An arginine on an exposed loop, one of several that give this site its positive character, meets the binder on the surface of the target, a sulfurtransferase from Betaproteobacteria.

Target sequence: MPVQRLFVATATALMLLSIHACSRDSGPALAAPEAFAQAQAGKLTLIDIRRPDEWRQTGVAKNALRINMAHPQGASGFVQQVATEVGGDRNTPIGLICRTGNRTSHMQHALREAGFTQVYNIKEGMVGSAAGPGWIARGLPVEPCKTC

The starting design is a helical minibinder: DDELYDFLKNYYDEDARRILRILRRSGRSEFTAEEVRDVLYKYARIYFGDLAEKLEELIDEFLRIYAGNPDELFTPEDALEIFVMALAEVKQQ

Structure prediction before any mutation:
């Protein structure tokens, strides 16, 4: 039990570190210009998972569906809403974008757990991150969202 | 703020109203992760009793998800969304 207690405490710290290091947060990614090109070609369903106040502030990436990640039924509610938008086809290529790529990493995992097979994270987001300058700074098309 | 409030009022009306009031009382628009956690923890302990420990764990998880780096600042709307996500997850269990 002393070794197991030490491992439980170490495992708690390792589980937190494993969530960051071993969670496979680095699922498939797309740079913003490639995601835009594929969405324009009809080869990617682009989804902005931010809030309506964020859509009003910056606009929305051109052609993106607007599906806020916060759902009264939790992650499963978000997953069902995405499934509805793609007509139940869980092989549909999906690109997720948020502000900086962290929220989308979380929901990418949720969708993959639910059997979606082609979920890409646009890690640079709308406003940039370590992965790149972001949709807006790259000058990619943005649609105003006055009614959001 | 009114549209976010309208979205949430069907599910978490009193909580949304109170949390936004608490955070907006100072006139500030940006908060540290620690400040958000303190407000949301105290709120959960006051209004959610037996569920408070589960909510605290999920609040911590979502704070990590929303913060790209340790210095990231949060709006009252970020904080409310974090609480809503934590509460929705507790209700799924």
């Amino acid at each position: 039990m002393p070794v197991q207690r030490l491992f439980v405490a170490t495992a708690t710290a390792l589980m937190l570190l494993s969530i960051h290091a071993c969670s496979r947060d680095s699922g498939p990614a797309l740079a913003a210009p490639e995601a835009f090109a594929q969405a324009q070609a009809g080869k990617l369903t682009l989804i902005d998972i931010r809030r309506p106040d964020e859509w009003r502030q910056t606009g929305v990436a051109k052609n993106a569906l607007r599906i806020n990640m916060a759902h009264p039924q939790g992650a499963s509610g978000f997953v069902q809403q995405v499934a509805t938008e793609v007509g139940g086809d869980r092989n549909t290529p999906i690109g997720l974008i948020c502000r900086t790529g962290n929220r989308t990493s979380h929901m990418q995992h949720a969708l993959r757990e639910a059997g979606f097979t082609q979920v890409y994270n646009i890690k640079e987001g709308m406003v940039g991150s370590a992965a790149g300058p972001g949709w807006i700074a790259r000058g990619l098309p943005v649609e105003p969202c006055k009614t959001c | 703020d009114d549209e976010l409030y309208d979205f949430l009022k069907n599910y978490y009306d009193e909580d949304a109203r109170r949390i936004l009031r608490i955070l907006r009382r100072s006139g500030r628009s940006e908060f540290t992760a620690e400040e958000v956690r303190d407000v949301l923890y105290k709120y959960a302990r006051i209004y959610f009793g037996d569920l408070a420990e589960k909510l605290e764990e999920l609040i911590d998880e979502f704070l990590r998800i929303y913060a790209g780096n340790p210095d990231e600042l949060f709006t009252p709307e970020d904080a409310l969304e974090i609480f809503v996500m934590a509460l929705a997850e507790v209700k799924q269990q």

Structures and outcomes alike come from computer prediction, with nothing measured. Every replacement is in the binder, and each variant is compared with the current lead, initially the starting design.

## Variant 1

Do E72L and E81Y make the binder less effective?

Result: Yes, far less effective in the prediction. Binder E72 forms a salt bridge with target R99, while binder E81 bridges to target R51 and R103 and hydrogen-bonds to N68. The variant has no reliable docked arrangement, plausibly because two acids facing arginines disappear together.

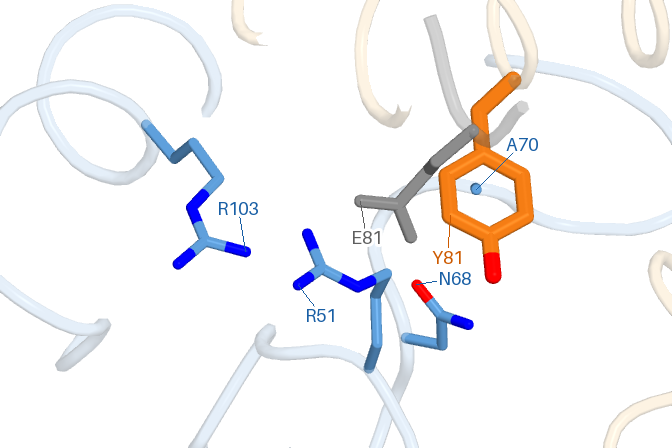
E81Y near target R51, N68, A70 and R103, with the old side chain gray, the new one orange and target residues blue. Each close-up shows one of several predicted models, with close polar atoms joined by dashes; only those that persist from model to model count as bonds in the text.

## Variant 2

Does binding get worse or better with R64H and E72L?

Result: Much worse, most likely. Binder position 64 loses only a faint contact, but leucine at 72 merely grazes target R99, and the binder shifts. The missing salt bridge is the likelier cause.

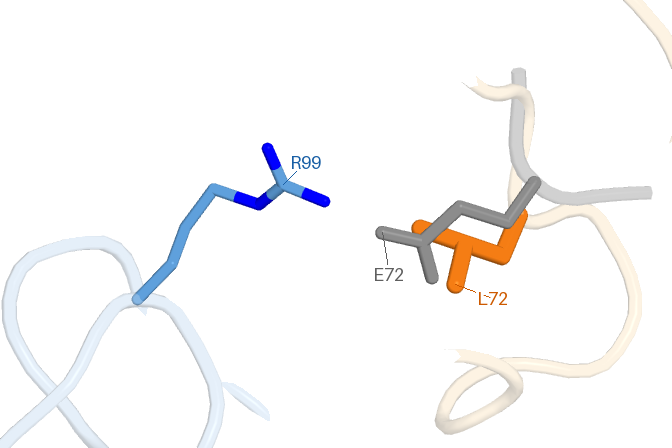
E72L beside target R99.

## Variant 3

Does the M85K, Q92R variant lose or gain affinity?

Result: It loses a great deal of predicted affinity. In the current lead, binder M85 rests on target M69 and A70, and binder Q92 on target Q73. The variant cannot be placed with confidence. Burying lysine against a nonpolar patch may be costly, though either replacement could be responsible.

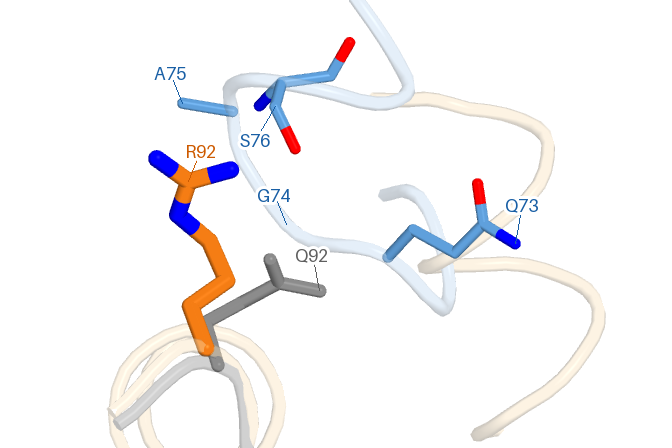
Q92R laid onto the earlier design's pose, near target Q73, G74, A75 and S76.

## Variant 4

Are E61K and E77L bad news for binding?

Result: No, good news: predicted binding rises. Binder E77 sits close to the like charge of target D53, whereas leucine packs against both D53 and R51. Relieving that repulsion probably helps, since binder position 61 only brushes target H106 before and after. Binder E89 loses a hydrogen bond to the backbone of target A75, but both replacements carry forward.

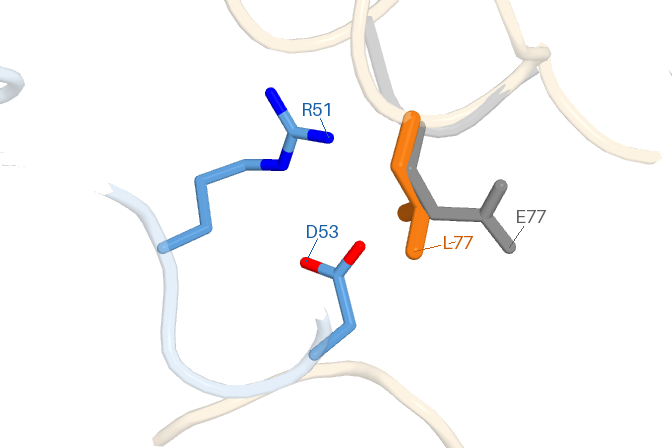
E77L beside target R51 and D53.

## Variant 5

Do E3D and F62Y weaken the binder?

Result: No, it is predicted to be about equally effective. Tyrosine at binder position 62 keeps the packing on target H106 and adds a hydrogen bond to it, while position 3 makes no lasting contact. A new hydrogen bond may only repay the cost of shedding water. The current lead stays.

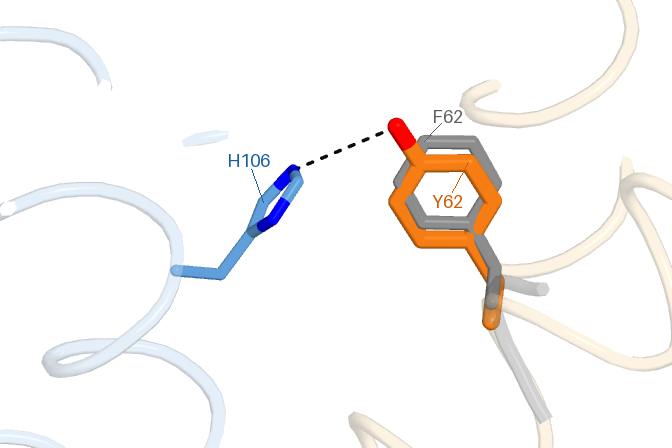
F62Y beside target H106.

## Variant 6

Is binding worse or better with F7M and E53D?

Result: Worse, most likely. The ring of binder F7 lies against target A70, H71 and P72, but flexible methionine only skims that loop. Binder position 53 has no stable contact in either form, so the lost packing is the more plausible explanation.

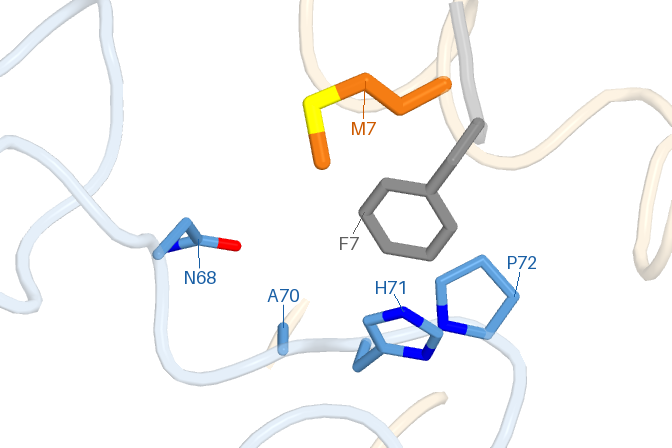
F7M near target N68, A70, H71 and P72.

## Variant 7

Do D13S and L73E cost affinity or add it?

Result: The model expects a gain. Neither binder loop position holds a contact with the target, before or after, so the contacts offer no direct explanation. Elsewhere, binder N69 gains a hydrogen bond to the backbone of target G128, perhaps because the loop settles differently. Both replacements join the current lead.

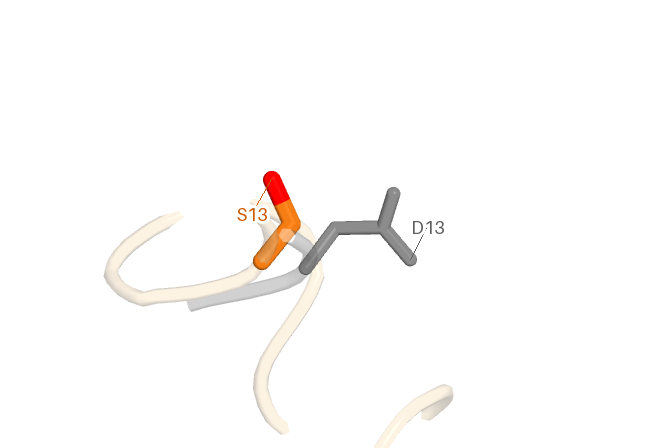
D13S, with no target residue close enough to be drawn.

## Variant 8

Do Y11W and E81W spell trouble for binding?

Result: Yes, predicted binding suffers badly. Tryptophan at binder position 11 packs on target P72, as tyrosine does. At 81 it still touches target R51 and A70, but gives up the salt bridges to R51 and R103 and the hydrogen bond to N68. Bulk seems a poor substitute for those polar interactions.

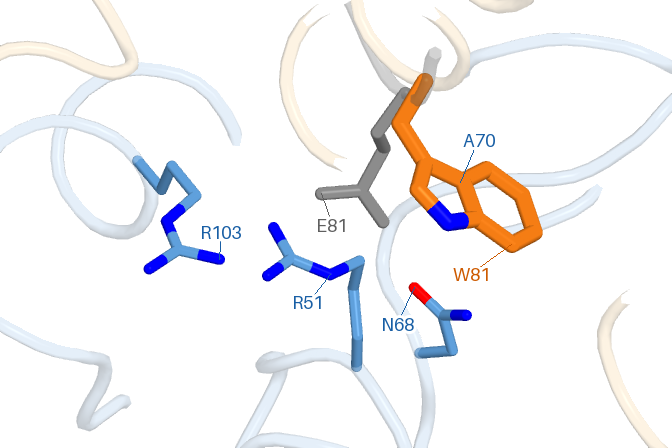
E81W near target R51, N68, A70 and R103.

## Variant 9

Do I65Y and L77E render the binder less effective?

Result: Yes, much less so in the model. Binder Y65 hydrogen-bonds to target H106 and, backbone to backbone, to R103, but loses isoleucine's packing on R103. Binder E77 loses contact with target R51 and puts an acid back beside D53. Either loss could outweigh the new bonds.

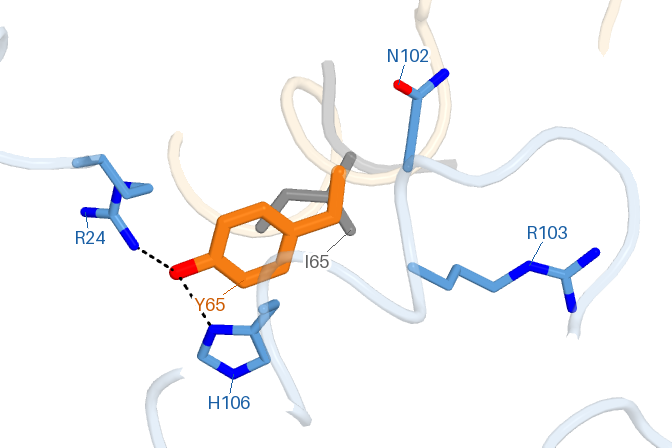
I65Y near target R24, N102, R103 and H106.

## Variant 10

Which way does binding move with L4F and E72R?

Result: It most likely gets worse. Binder F4 extends its packing from target R51 to P52, but binder R72 trades the salt bridge with target R99 for like charges near R99 and R103. Hydrogen bonds from binder A67 and N69 also disappear. The charge reversal probably disturbs this loop.

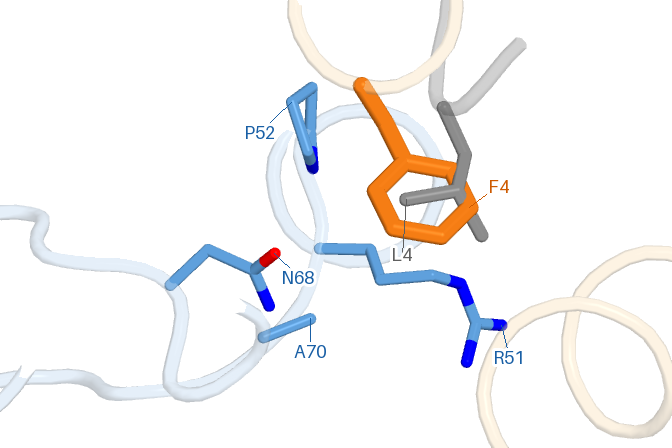
L4F near target R51, P52, N68 and A70.

## Variant 11

Does the R64Q, I65Q variant lose or gain affinity?

Result: Predicted affinity falls sharply. Binder position 64 gives up only a glancing touch on target N102. Glutamine at 65 keeps target H106 but no longer packs on R103, suggesting that a long polar side chain fits poorly here.

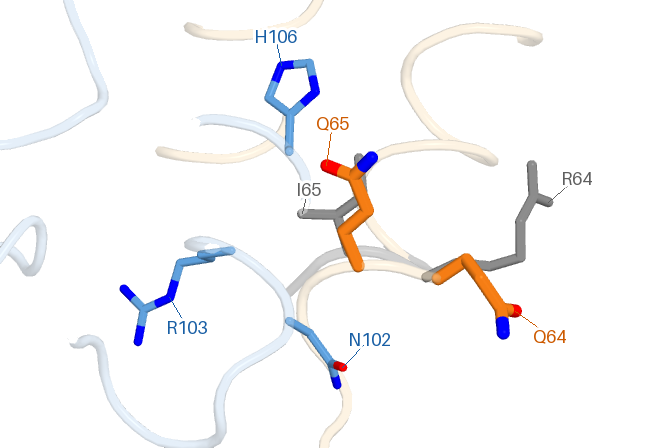
I65Q and R64Q near target N102, R103 and H106.

## Variant 12

Are Y12N and I65V bad news?

Result: No, modelled binding improves. Binder position 12 loses a light contact with target P72. Valine at 65 keeps the packing on target R103 and H106 and adds a backbone hydrogen bond with R103, perhaps because its smaller size allows a closer approach. Binder F7 loses contact with target P72, and binder E81 its salt bridge with target R51, yet both replacements carry forward.

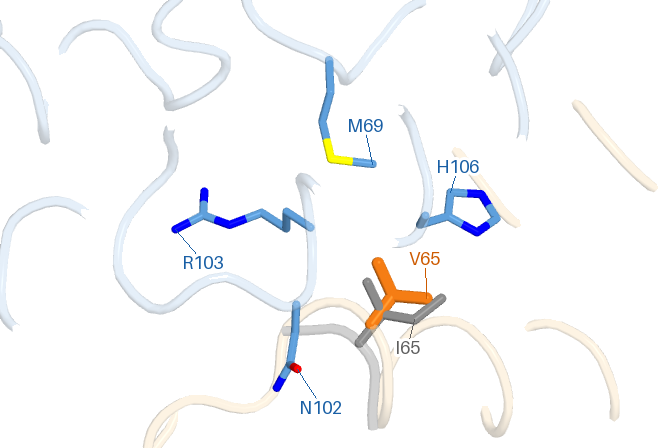
I65V near target M69, N102, R103 and H106.

## Variant 13

Do D6E and V84I make the binder less effective?

Result: No, the prediction is about the same. Binder position 6 loses its salt bridge with target R56, which therefore looks dispensable. Position 84 stays at the fringe, lightly touching target H71. The current lead is unchanged.

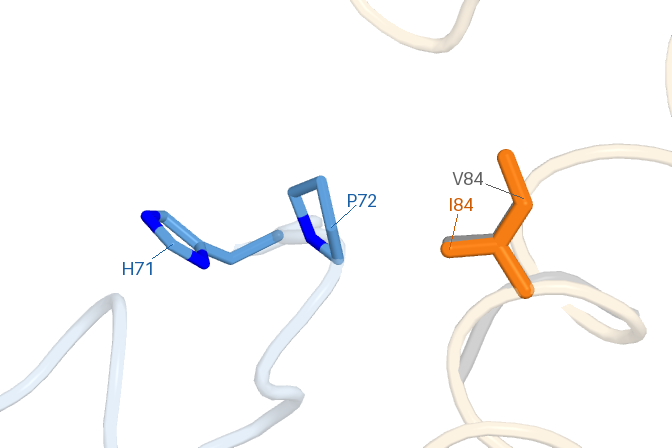
V84I near target H71 and P72.

## Variant 14

Does binding get worse or better with V65P and L77R?

Result: Far worse, most likely. No dependable complex emerges, so any explanation is tentative. Proline can distort the binder helix that meets target R103 and H106, while arginine at 77 would bring positive charge toward target R51.

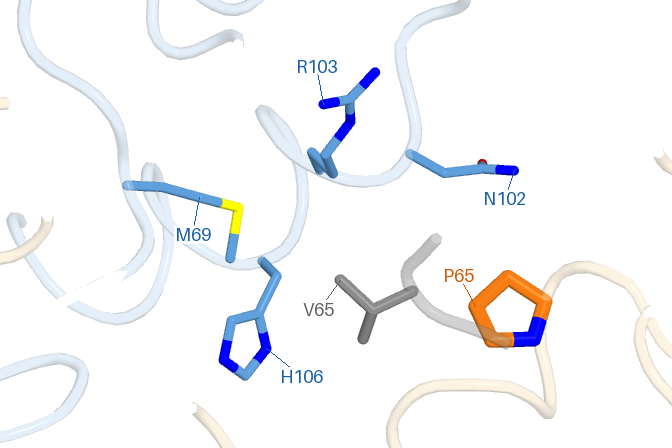
V65P laid onto the earlier design's pose, near target M69, N102, R103 and H106.

## Variant 15

Is affinity lost or gained with D6E and E81D?

Result: Neither, to judge by the prediction. Binder position 6 again loses its bridge to target R56. Aspartate at 81 keeps the packing on target R51 and A70, exchanging the hydrogen bond to N68 for a salt bridge with R51. Either acid seems acceptable, and the current lead stays.

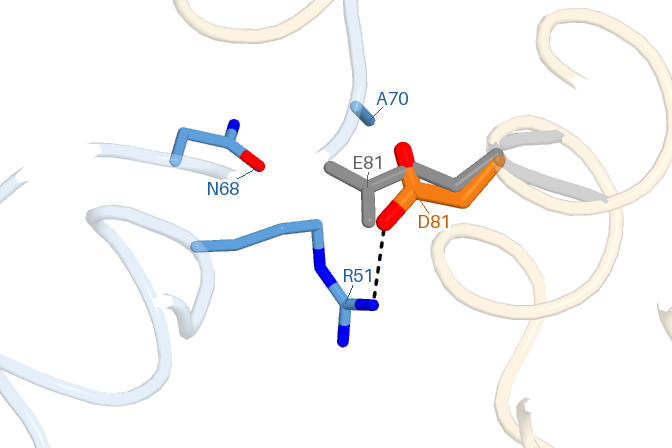
E81D near target R51, N68 and A70.

## Variant 16

Do N69F and E81L hurt binding?

Result: Yes, severely in the model, which finds no convincing placement. Binder N69 hydrogen-bonds to the backbone of target G128, and binder E81 to target N68. Neither nonpolar side chain can make such a bond, although the two effects cannot be separated.

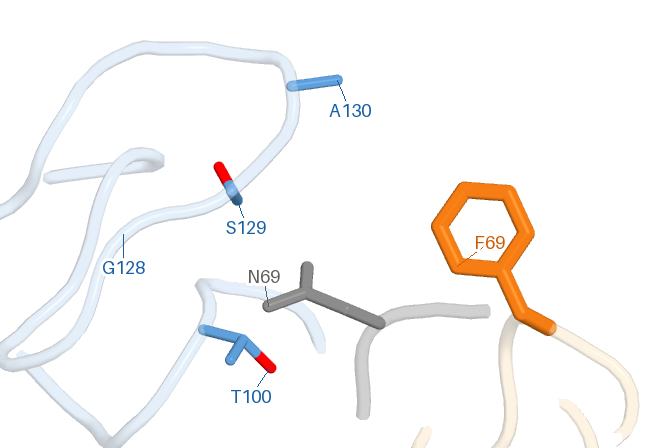
N69F laid onto the earlier design's pose, near target T100, G128, S129 and A130.

## Variant 17

Do V65L and L77D leave the binder less effective?

Result: Yes, it is predicted to be far less effective. Binder L65 keeps target H106 but loses both packing and the backbone bond with R103. Binder D77 replaces packing on target R51 and D53 with a like charge near D53. Both changes plausibly contribute.

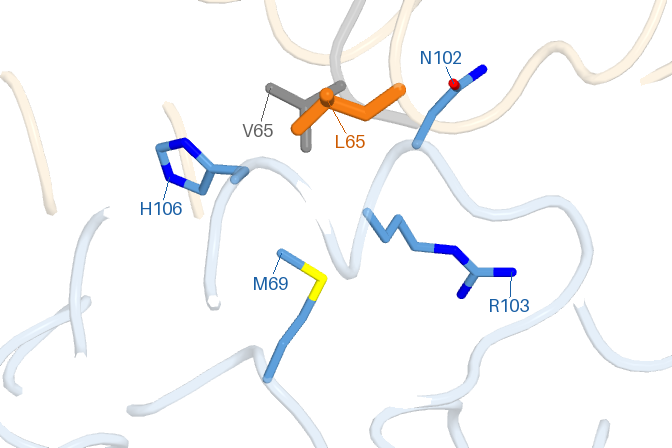
V65L near target M69, N102, R103 and H106.

## The overall best design

Variant 12 is the best design, predicted to bind far better than the start and with a confidently modelled interface. It carries Y12N, D13S, E61K, I65V, L73E and E77L.

Final sequence: DDELYDFLKNYNSEDARRILRILRRSGRSEFTAEEVRDVLYKYARIYFGDLAEKLEELIDKFLRVYAGNPDEEFTPLDALEIFVMALAEVKQQ

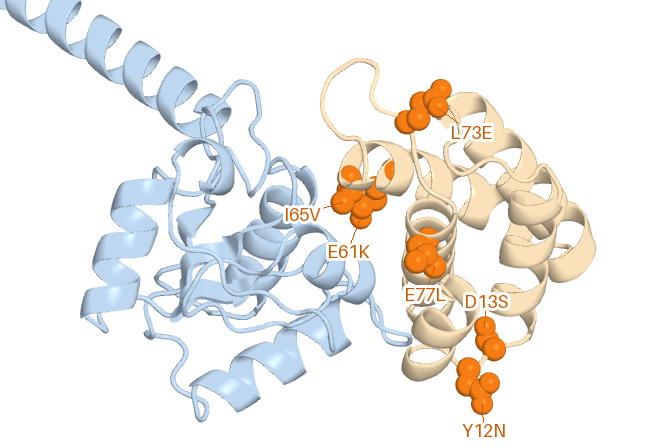
The whole final complex, with the target pale blue, the binder pale orange and side chains that differ from the start as orange spheres.

## What this target wants

The predictions favor acids at binder position 72, facing target R99, and at 81, near target R51 and N68. They favor a compact, beta-branched side chain such as valine at 65, against target R103 and H106, and nonpolar leucine at 77, over target R51 and D53. Phenylalanine or tyrosine suits binder position 62. The favored design also keeps binder F7, Y11 and M85 toward the target loop around A70, and binder N69 bonded to the backbone of target G128.

The predictions disfavor leucine or arginine at binder position 72, large hydrophobic side chains at 81, charge at 77, and proline or longer, bulkier side chains at 65. Because replacements come in pairs, these preferences are inferences, and those at 65 and 77 are especially entangled.